Interviewer: The target is an Acinetobacter universal stress protein: MAYQNILVPVDGSETSLSVVKHAVEFAKAFNSKITVVQVMTLDPYIASEYLAHGQSNMLIERAREFIQSNINVAKDQFAAEGVHVETRLLEGENIAHTLNQAVQDLKIDLVILSSHGRTGLKKIIMGSVAQSLLTELQIPVLVIK

The starting antibody Fv, numbered sequentially along each chain, is: VH: QVQLKESGPGLVAPSQSLSITCTVSGFSLTYATVNWVRQPPGKGLEWLGMISSDGDTSYNSALKSRLSISKDNSKSQVFLKMNSLHTDDTARYYCARAELYIFDYWGQGTTLTVSS VL: DIQMTQSPASLSASVGETVTITCRASGNVYNLLAWYQQKQGKSPQLLVYYGKYLADGVPSRFSGSGSGTQYSLKINSLQPEDFGSYYCQHDDGSVATFGGGTKLEIK

Structure prediction before any mutation:
């Protein structure tokens, strides 16, 4: 079965209608499960530093809430098109590596992402650092312009 | 305690190159992003560029052809280089740490004067 | 790149007054907007992040608001230590942009 598990990475600036509409078309055509994700990049040492100040780590909590709200906006956009999706907030040091791990863990067979947005996803598509991680993916990647 | 400190030549002639060093302490460059910002006398803040923990760089598009940012993790130093200086490059130059989309710590800045 | 238009460029006010500074982005910044305070001869300091949250130690007389492309910093009951310059900033994780700044001067 082709395209049964679709991963849709977002970064808060690319939850545009075109990304959602294309993913919806695939899900309806192939009866696919869609998982929407966003990666929060936070180095564990900086996280520990904020906690060591002896105060609530409000910045980290509010950043997590911000990312969750972006994911929820995307989820609502899919629902408005008649598609219910799973959502996950992913935490990692590197966007490309974290996405690659999610592809393996969730048995993803298609990734749909936008070429527009924050530079993190652009670096995956156009950056030299992410090229080796992308070449390890043995599944189709659809880039929406 | 997190600290950043800029040091540079102070005075440079036009058409020459600038090199400013940001020395950090209280954290490691292996897990932090550092940004460069300048402020001409009596004017506002202008972002110049950044270098991430893994060494990726990004630059102000208007200045990109003249800028280079690098670092030496073992020396806790970030370097800003700017070529083909003009008198308009006279400013106070800051380095700042960024995390979670904010600049949480700033250096005190160092003044560069470009004059013949 | 996102452009930030900040107004007013300068503002005179008396202690005890309430002032509002605005920042307009050329595109949606999705609440990734911060405000920094810079006193004469000092480095900027974070005041507000994600459009509305106060940094640690910032008095409650400061407040941030807005969404999309329009954001505001409000200072209630101005104190002598509030005079200085204020900057809005958008940082998308790679590119940052500052507004032109607002000088807040004592009347």
């Amino acid at each position: 079965m082709a395209y049964q598990n679709i991963l849709v990475p977002v970064d808060g600036s690319e939850t545009s209608l075109s990304v959602v509409k294309h993913a919806v078309e695939f899900a309806k055509a192939f009866n696919s499960k869609i998982t929407v994700v966003q990666v929060m990049t936070l180095d564990p040492y900086i996280a520990s530093e904020y906690l060591a100040h002896g105060q609530s780590n409000m910045l980290i909590e509010r950043a997590r809430e911000f990312i969750q709200s972006n994911i929820n906006v995307a989820k609502d956009q899919f629902a408005a098109e008649g598609v219910h999706v799973e959502t996950r907030l992913l935490e990692g040091e590197n966007i490309a590596h974290t996405l690659n791990q999610a592809v393996q863990d969730l048995k993803i067979d298609l990734v749909i992402l936008s070429s527009h947005g924050r530079t993190g996803l652009k670096k995956i598509i156009m950056g030299s650092v992410a090229q080796s991680l992308l070449t390890e993916l043995q599944i189709p990647v659809l880039v929406i312009k | 305690q997190v600290q950043l400190k800029e040091s540079g030549p102070g005075l440079v002639a036009p058409s020459q190159s600038l090199s400013i060093t940001c020395t950090v302490s209280g954290f490691s460059l292996t897990y932090a992003t550092v940004n460069w910002v300048r402020q001409p006398p009596g004017k506002g803040l202008e972002w110049l560029g950044m270098i991430s923990s893994d060494g990726d760089t990004s630059y102000n598009s208007a200045l990109k052809s003249r800028l280079s940012i690098s670092k030496d993790n073992s020396k806790s130093q970030v370097f800003l280089k700017m070529n083909s200086l003009h008198t308009d490059d006279t400013a106070r130059y800051y380095c700042a740490r960024a995390e979670l989309y904010i600049f949480d710590y700033w250096g005190q800045g160092t003044t560069l004067t470009v004059s013949s | 790149d996102i452009q930030m238009t900040q107004s007013p460029a300068s503002l005179s006010a008396s202690v005890g007054e309430t002032v509002t500074i605005t920042c307009r982005a050329s595109g949606n910044v999705y609440n990734l907007l911060a405000w920094y305070q810079q006193k004469q001869g000092k480095s900027p300091q974070l005041l507000v992040y994600y459009g509305k949250y106060l940094a640690d130690g910032v008095p409650s007389r400061f407040s941030g608001s807005g969404s999309g492309t329009q954001y505001s910093l409000k200072i209630n009951s101005l104190q002598p230590e509030d005079f200085g310059s204020y900057y809005c900033q958008h940082d998308d994780g790679s590119v940052a942009t500052f507004g032109g700044g607002t000088k807040l001067e004592i009347k």

How does it sit?

Designer: Heavy-chain CDR-H3 and light-chain Tyr49 and Tyr50 cover a largely hydrophobic, helical patch around target Leu59. The light chain's CDR-L1 and CDR-L3 reach the target loops around Ser13 and Arg118. Every structure and outcome here is computed, with nothing measured in a lab.

Interviewer: Is binding worse with light-chain Y50H and L54I?

Designer: Yes, it is predicted to be far worse, with no reliable placement. In CDR-L2, Tyr50 covers target Leu59, Arg62 and Ala63, while Leu54 only grazes Arg62. The smaller, more polar histidine may cover that surface poorly, though the edits aren't separated.

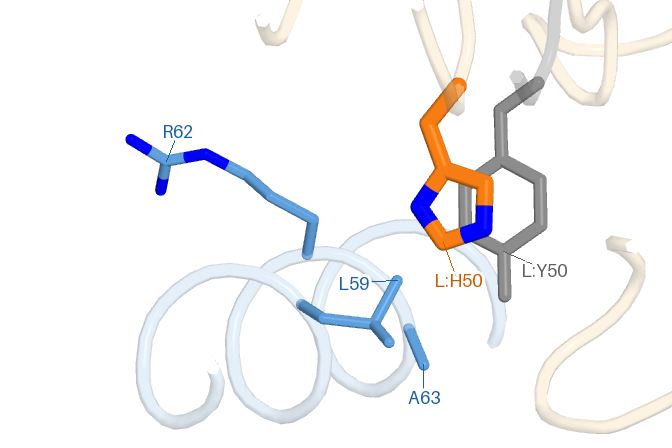
Light-chain Y50H beside target Leu59, Arg62 and Ala63, with the old side chain gray, the new one orange and the target blue. Dashes in these pictures mark polar contacts in a single prediction; the discussion ignores those that don't recur across predictions.

Interviewer: Do heavy-chain Y31W and D56Q improve binding?

Designer: No, the prediction is about the same. In CDR-H1, tryptophan meets the same target residues as tyrosine: Asp43, Tyr45 and Ile46. Gln56 gives up marginal CDR-H2 contacts. Heavy-chain Glu99 gains a hydrogen bond to the backbone of target Asp43, but the baseline stays.

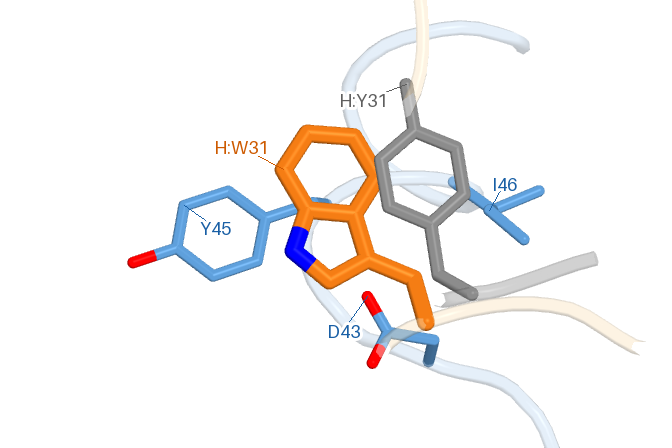
Heavy-chain Y31W beside target Asp43, Tyr45 and Ile46.

Interviewer: Is binding preserved with light-chain Y49K?

Designer: No, predicted binding falls sharply, and the placement becomes uncertain. This framework tyrosine rests against target Leu59 and Arg62 and hydrogen-bonds to the arginine. Lysine removes the ring and probably puts positive charge beside positive charge.

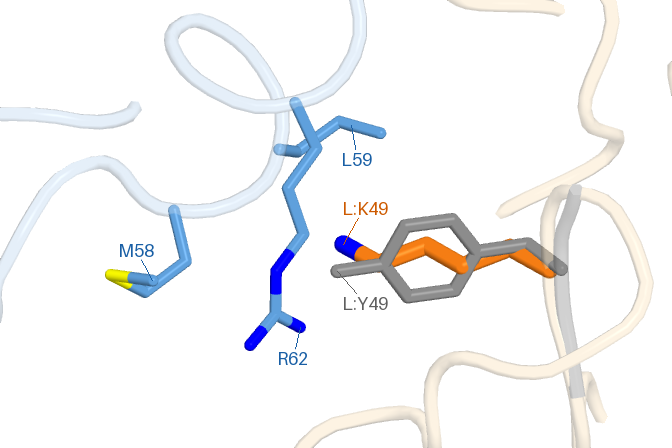
Light-chain Y49K, overlaid on the baseline pose, near target Met58, Leu59 and Arg62.

Interviewer: Is the variant with heavy-chain E99L and light-chain Y50W worse?

Designer: Yes, far worse in the model, with no dependable pose. Glu99, in CDR-H3, lies against target Leu42, Ile46 and Tyr50, where leucine seems chemically reasonable. Tryptophan might crowd the target helix at Arg62 and Ala63, but neither edit is isolated.

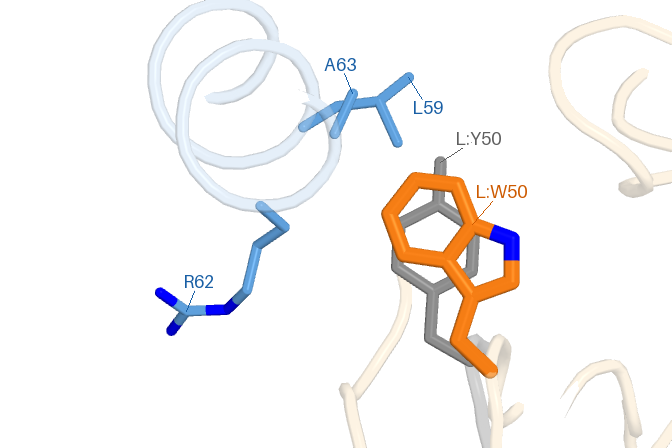
Light-chain Y50W beside target Leu59, Arg62 and Ala63.

Interviewer: Does it bind better with heavy-chain R97K and L100K?

Designer: No, it is expected to bind far worse, and no clear pose emerges. In CDR-H3, Arg97 forms a salt bridge with target Glu49, and Leu100 nestles among target Leu42, Leu59, Ile60 and Ala63. Burying a charge there is plausibly the greater cost.

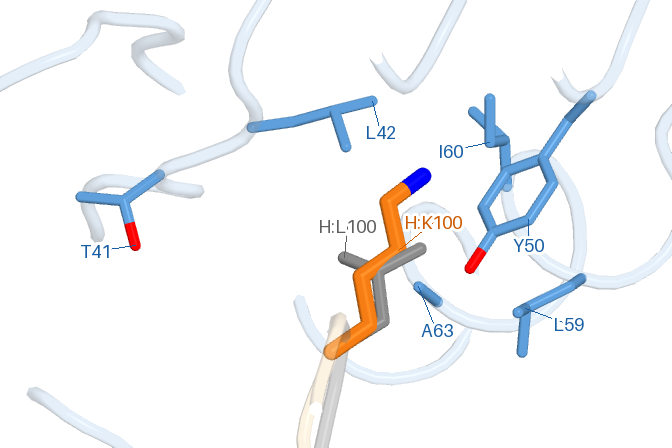
Heavy-chain L100K, overlaid on the baseline pose, near target Leu42, Leu59, Ile60 and Ala63.

Interviewer: Does binding hold up with heavy-chain Y31N and light-chain V29D?

Designer: Yes, it is essentially preserved in the prediction, and the baseline stays. Asn31 keeps tyrosine's target neighbors, suggesting that a ring is optional there. In CDR-L1, Val29 only brushes target Arg118, whereas Asp29 makes a backbone hydrogen bond to it.

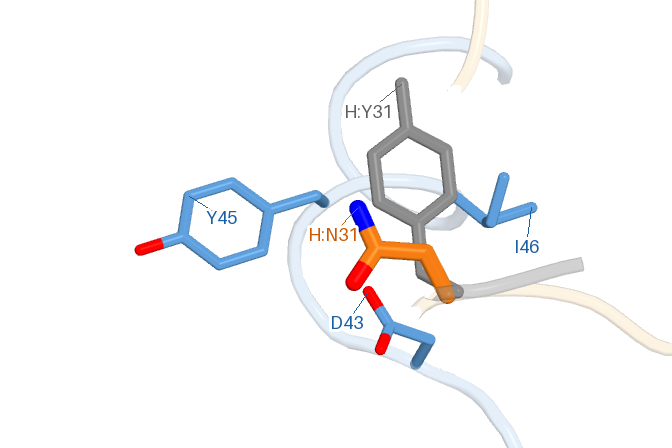
Heavy-chain Y31N beside target Asp43, Tyr45 and Ile46.

Interviewer: Do heavy-chain L100D and light-chain V95S weaken binding?

Designer: Yes, greatly, according to the prediction, which finds no trustworthy placement. Val95, in CDR-L3, has no lasting target contact, so suspicion falls on putting aspartate into Leu100's oily pocket.

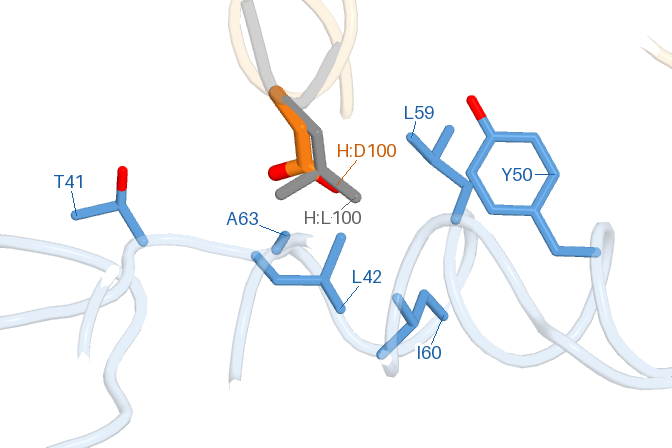
Heavy-chain L100D, overlaid on the baseline pose, near target Leu42, Leu59, Ile60 and Ala63.

Interviewer: Is binding better with heavy-chain E99L and I102S plus light-chain Y30G?

Designer: No, modelled binding is far worse, and the pose is unresolved. Ile102, in CDR-H3, touches target Leu59, and Tyr30, in CDR-L1, covers target Gly12 and Ser13. Serine and glycine remove much of that surface, perhaps more than Leu99 could repay.

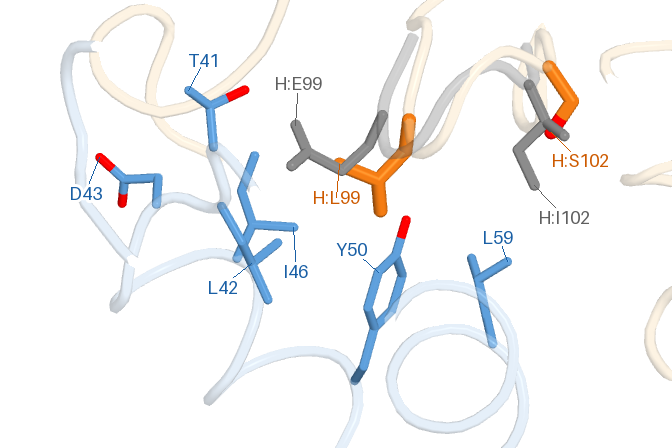
Heavy-chain E99L and I102S, overlaid on the baseline pose, near target Leu42, Ile46, Tyr50 and Leu59.

Interviewer: Is binding retained with heavy-chain E99Q and L100D?

Designer: No, it is predicted to drop steeply, again without a credible pose. Glutamine neutralizes position 99, but aspartate charges position 100. Every charged replacement of Leu100 so far fares badly, which suggests a hydrophobic requirement, though each comes with another edit.

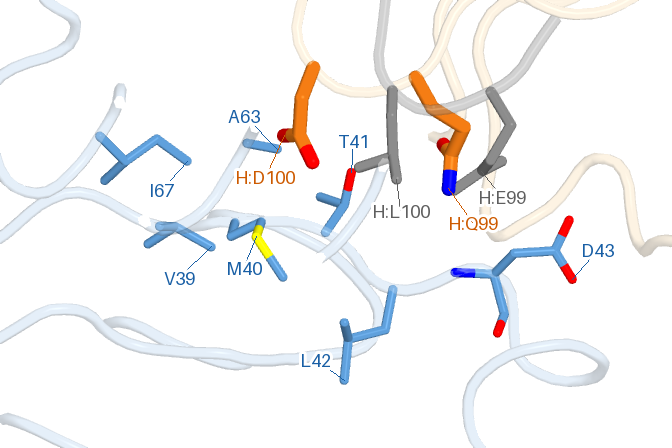
Heavy-chain L100D and E99Q near target Met40, Leu42, Asp43 and Ala63.

Interviewer: Is binding worse with heavy-chain I102V and light-chain Y49F?

Designer: No, it is predicted to be better, and this becomes the baseline. Val102 still touches target Leu59. Phe49 loses the hydrogen bond to target Arg62 but keeps ring contact with it and Leu59, so the hydroxyl appears dispensable. Light-chain Tyr50 also gains contact with target Phe66. Either edit could be responsible.

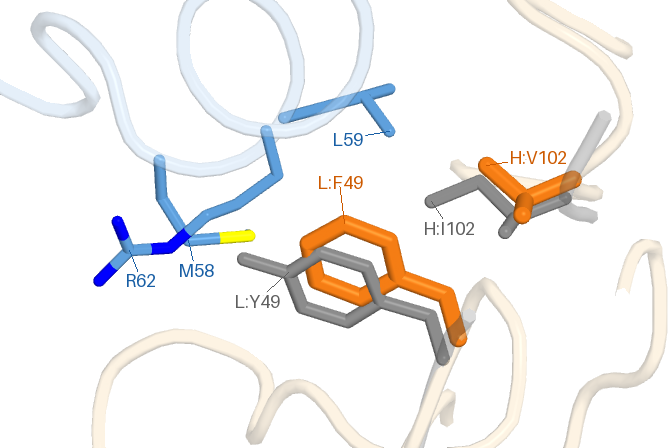
Light-chain Y49F and heavy-chain I102V near target Met58, Leu59 and Arg62.

Interviewer: Do heavy-chain R97H, E99L and Y101K strengthen binding?

Designer: Yes, computed binding improves, and all three carry forward. The pose shifts. His97 gives up the salt bridge to target Glu49 and skims target Tyr50. Position 99 trades target Ile46 for Tyr50 and Leu59, which suit leucine, while Lys101 loses tyrosine's faint contact with target Arg118. Light-chain Asn28 gains a backbone hydrogen bond to that arginine, and heavy-chain Asp104 loses its bond to target Tyr50. Since E99L also appears in two poor variants, its company seems to matter.

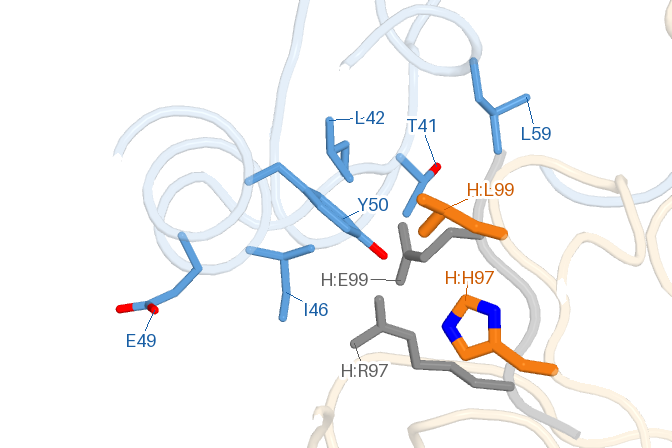
Heavy-chain E99L and R97H near target Ile46, Glu49, Tyr50 and Leu59.

Interviewer: Is binding preserved with heavy-chain V102L?

Designer: No, the model has it reduced. Leucine still touches target Leu59, but the pose moves, and light-chain Asn28 and Tyr30 lose hold of target Arg118. New CDR-H1 contacts evidently don't compensate. I infer that compact valine fits this spot more easily.

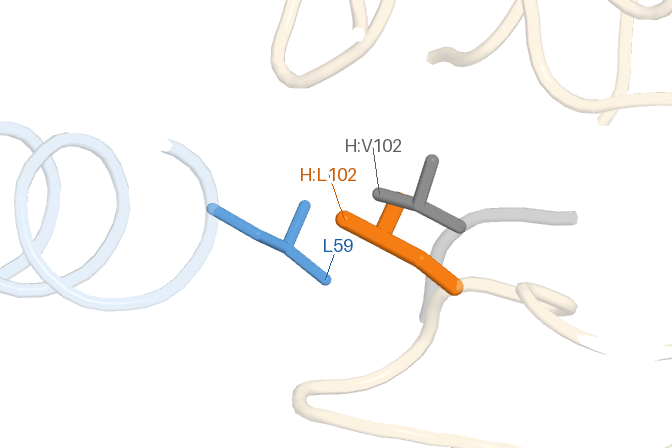
Heavy-chain V102L beside target Leu59.

Interviewer: Is binding worse with heavy-chain L99R plus light-chain Y30D and Y50I?

Designer: Yes, far worse by prediction, with no settled placement. Arginine brings charge to where Leu99 meets target Tyr50 and Leu59. The light chain also loses two rings: Tyr30, spanning target Gly12 to Glu14 and Arg118, and Tyr50, against target Arg62, Ala63 and Phe66. Any of these could hurt.

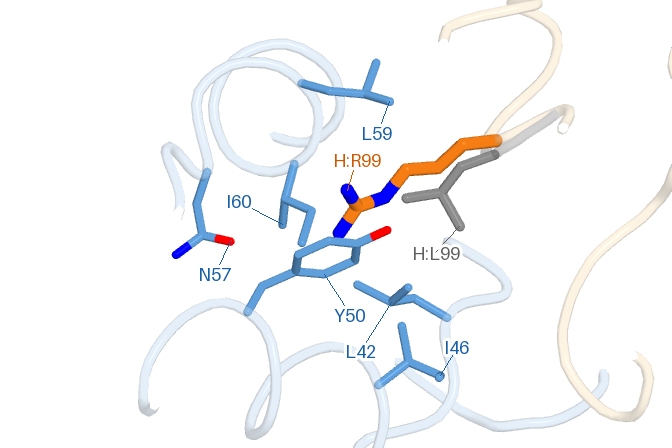
Heavy-chain L99R, overlaid on the baseline pose, near target Leu42, Tyr50 and Leu59.

Interviewer: Does it bind better with heavy-chain L99V plus light-chain L54Q and G93A?

Designer: No, expected binding is far worse. Val99 loses target Tyr50 and scarcely reaches Leu59, so it may be too short. Gln54 loses a slight touch on target Met58, and position 93, in CDR-L3, has no regular contact before or after. Light-chain Asn28's bond to target Arg118 also disappears.

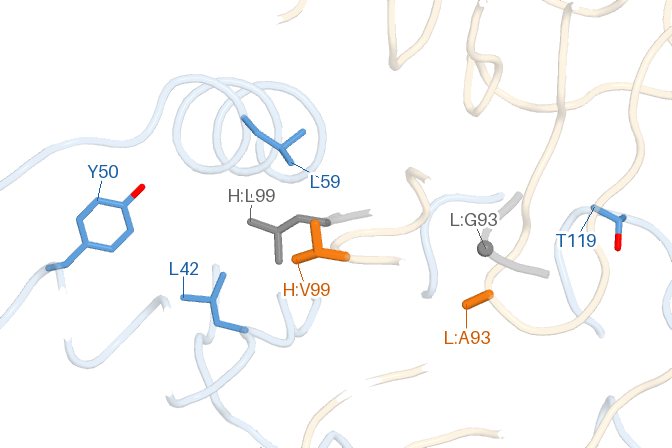
Heavy-chain L99V and light-chain G93A near target Leu42, Tyr50, Leu59 and Thr119.

Interviewer: Is binding preserved with light-chain G93K?

Designer: Preserved and improved, the model predicts, so it carries forward. Lysine only grazes target Arg118, which doesn't explain the gain. The effect may be indirect: heavy-chain Ser53 gains a hydrogen bond to target Glu93, and heavy-chain His97 and Leu99 settle against target Tyr50 and Leu42 respectively. Light-chain Asn28 loses its bond to target Arg118.

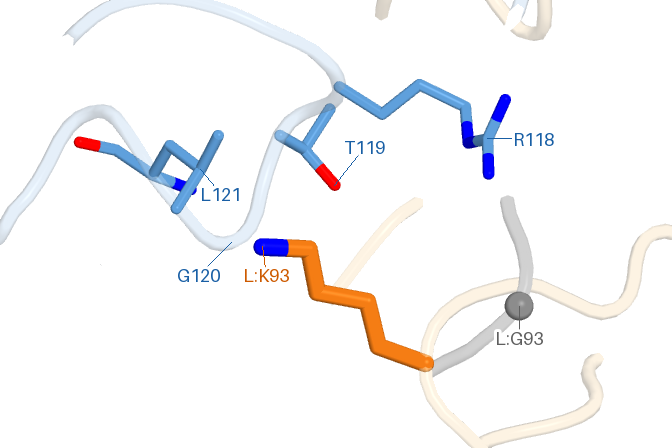
Light-chain G93K near target Arg118, Thr119, Gly120 and Leu121.

Interviewer: Which design comes out best?

Designer: The one from that step, with heavy-chain R97H, E99L, Y101K and I102V and light-chain Y49F and G93K. It is predicted to bind far better than the start, with a confidently modelled interface.

Its sequence is: VH: QVQLKESGPGLVAPSQSLSITCTVSGFSLTYATVNWVRQPPGKGLEWLGMISSDGDTSYNSALKSRLSISKDNSKSQVFLKMNSLHTDDTARYYCAHALLKVFDYWGQGTTLTVSS VL: DIQMTQSPASLSASVGETVTITCRASGNVYNLLAWYQQKQGKSPQLLVFYGKYLADGVPSRFSGSGSGTQYSLKINSLQPEDFGSYYCQHDDKSVATFGGGTKLEIK

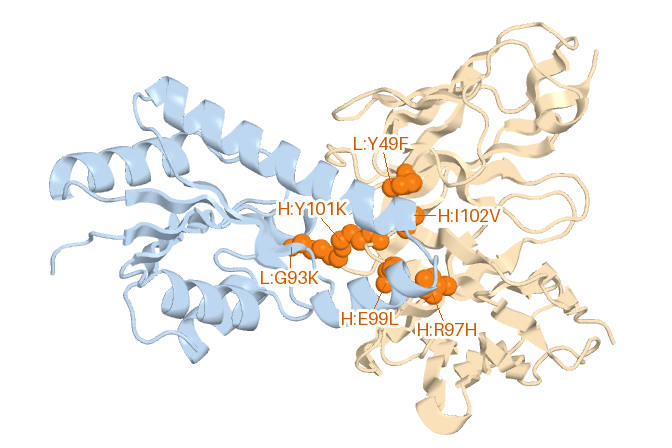
The whole final complex, with the target pale blue, the binder pale orange and side chains that differ from the start as orange spheres.

Interviewer: What does this target want from a binder?

Designer: The predictions favor a hydrophobic CDR-H3 core: leucines at heavy-chain 99 and 100 against target Met40, Leu42, Tyr50 and Ile60, and a compact valine at 102 against target Leu59. They favor aromatics at light-chain 49 and 50 along the target's Met58 to Phe66 stretch, and light-chain Tyr30 over target Ser13, Glu14 and Arg118.

Polar contacts complete the modelled interface: heavy-chain His97, Ser53 and Asp104 hydrogen-bond to target Tyr50, Glu93 and Ser56 respectively, and light-chain Asp92 forms a salt bridge with target Arg118. Heavy-chain 31 appears tolerant.

The clearest things to avoid are lysine at light-chain 49 and leucine at heavy-chain 102. Judging from combined edits, the predictions also disfavor charging heavy-chain 100, shortening heavy-chain Leu99 and replacing light-chain Tyr30 or Tyr50.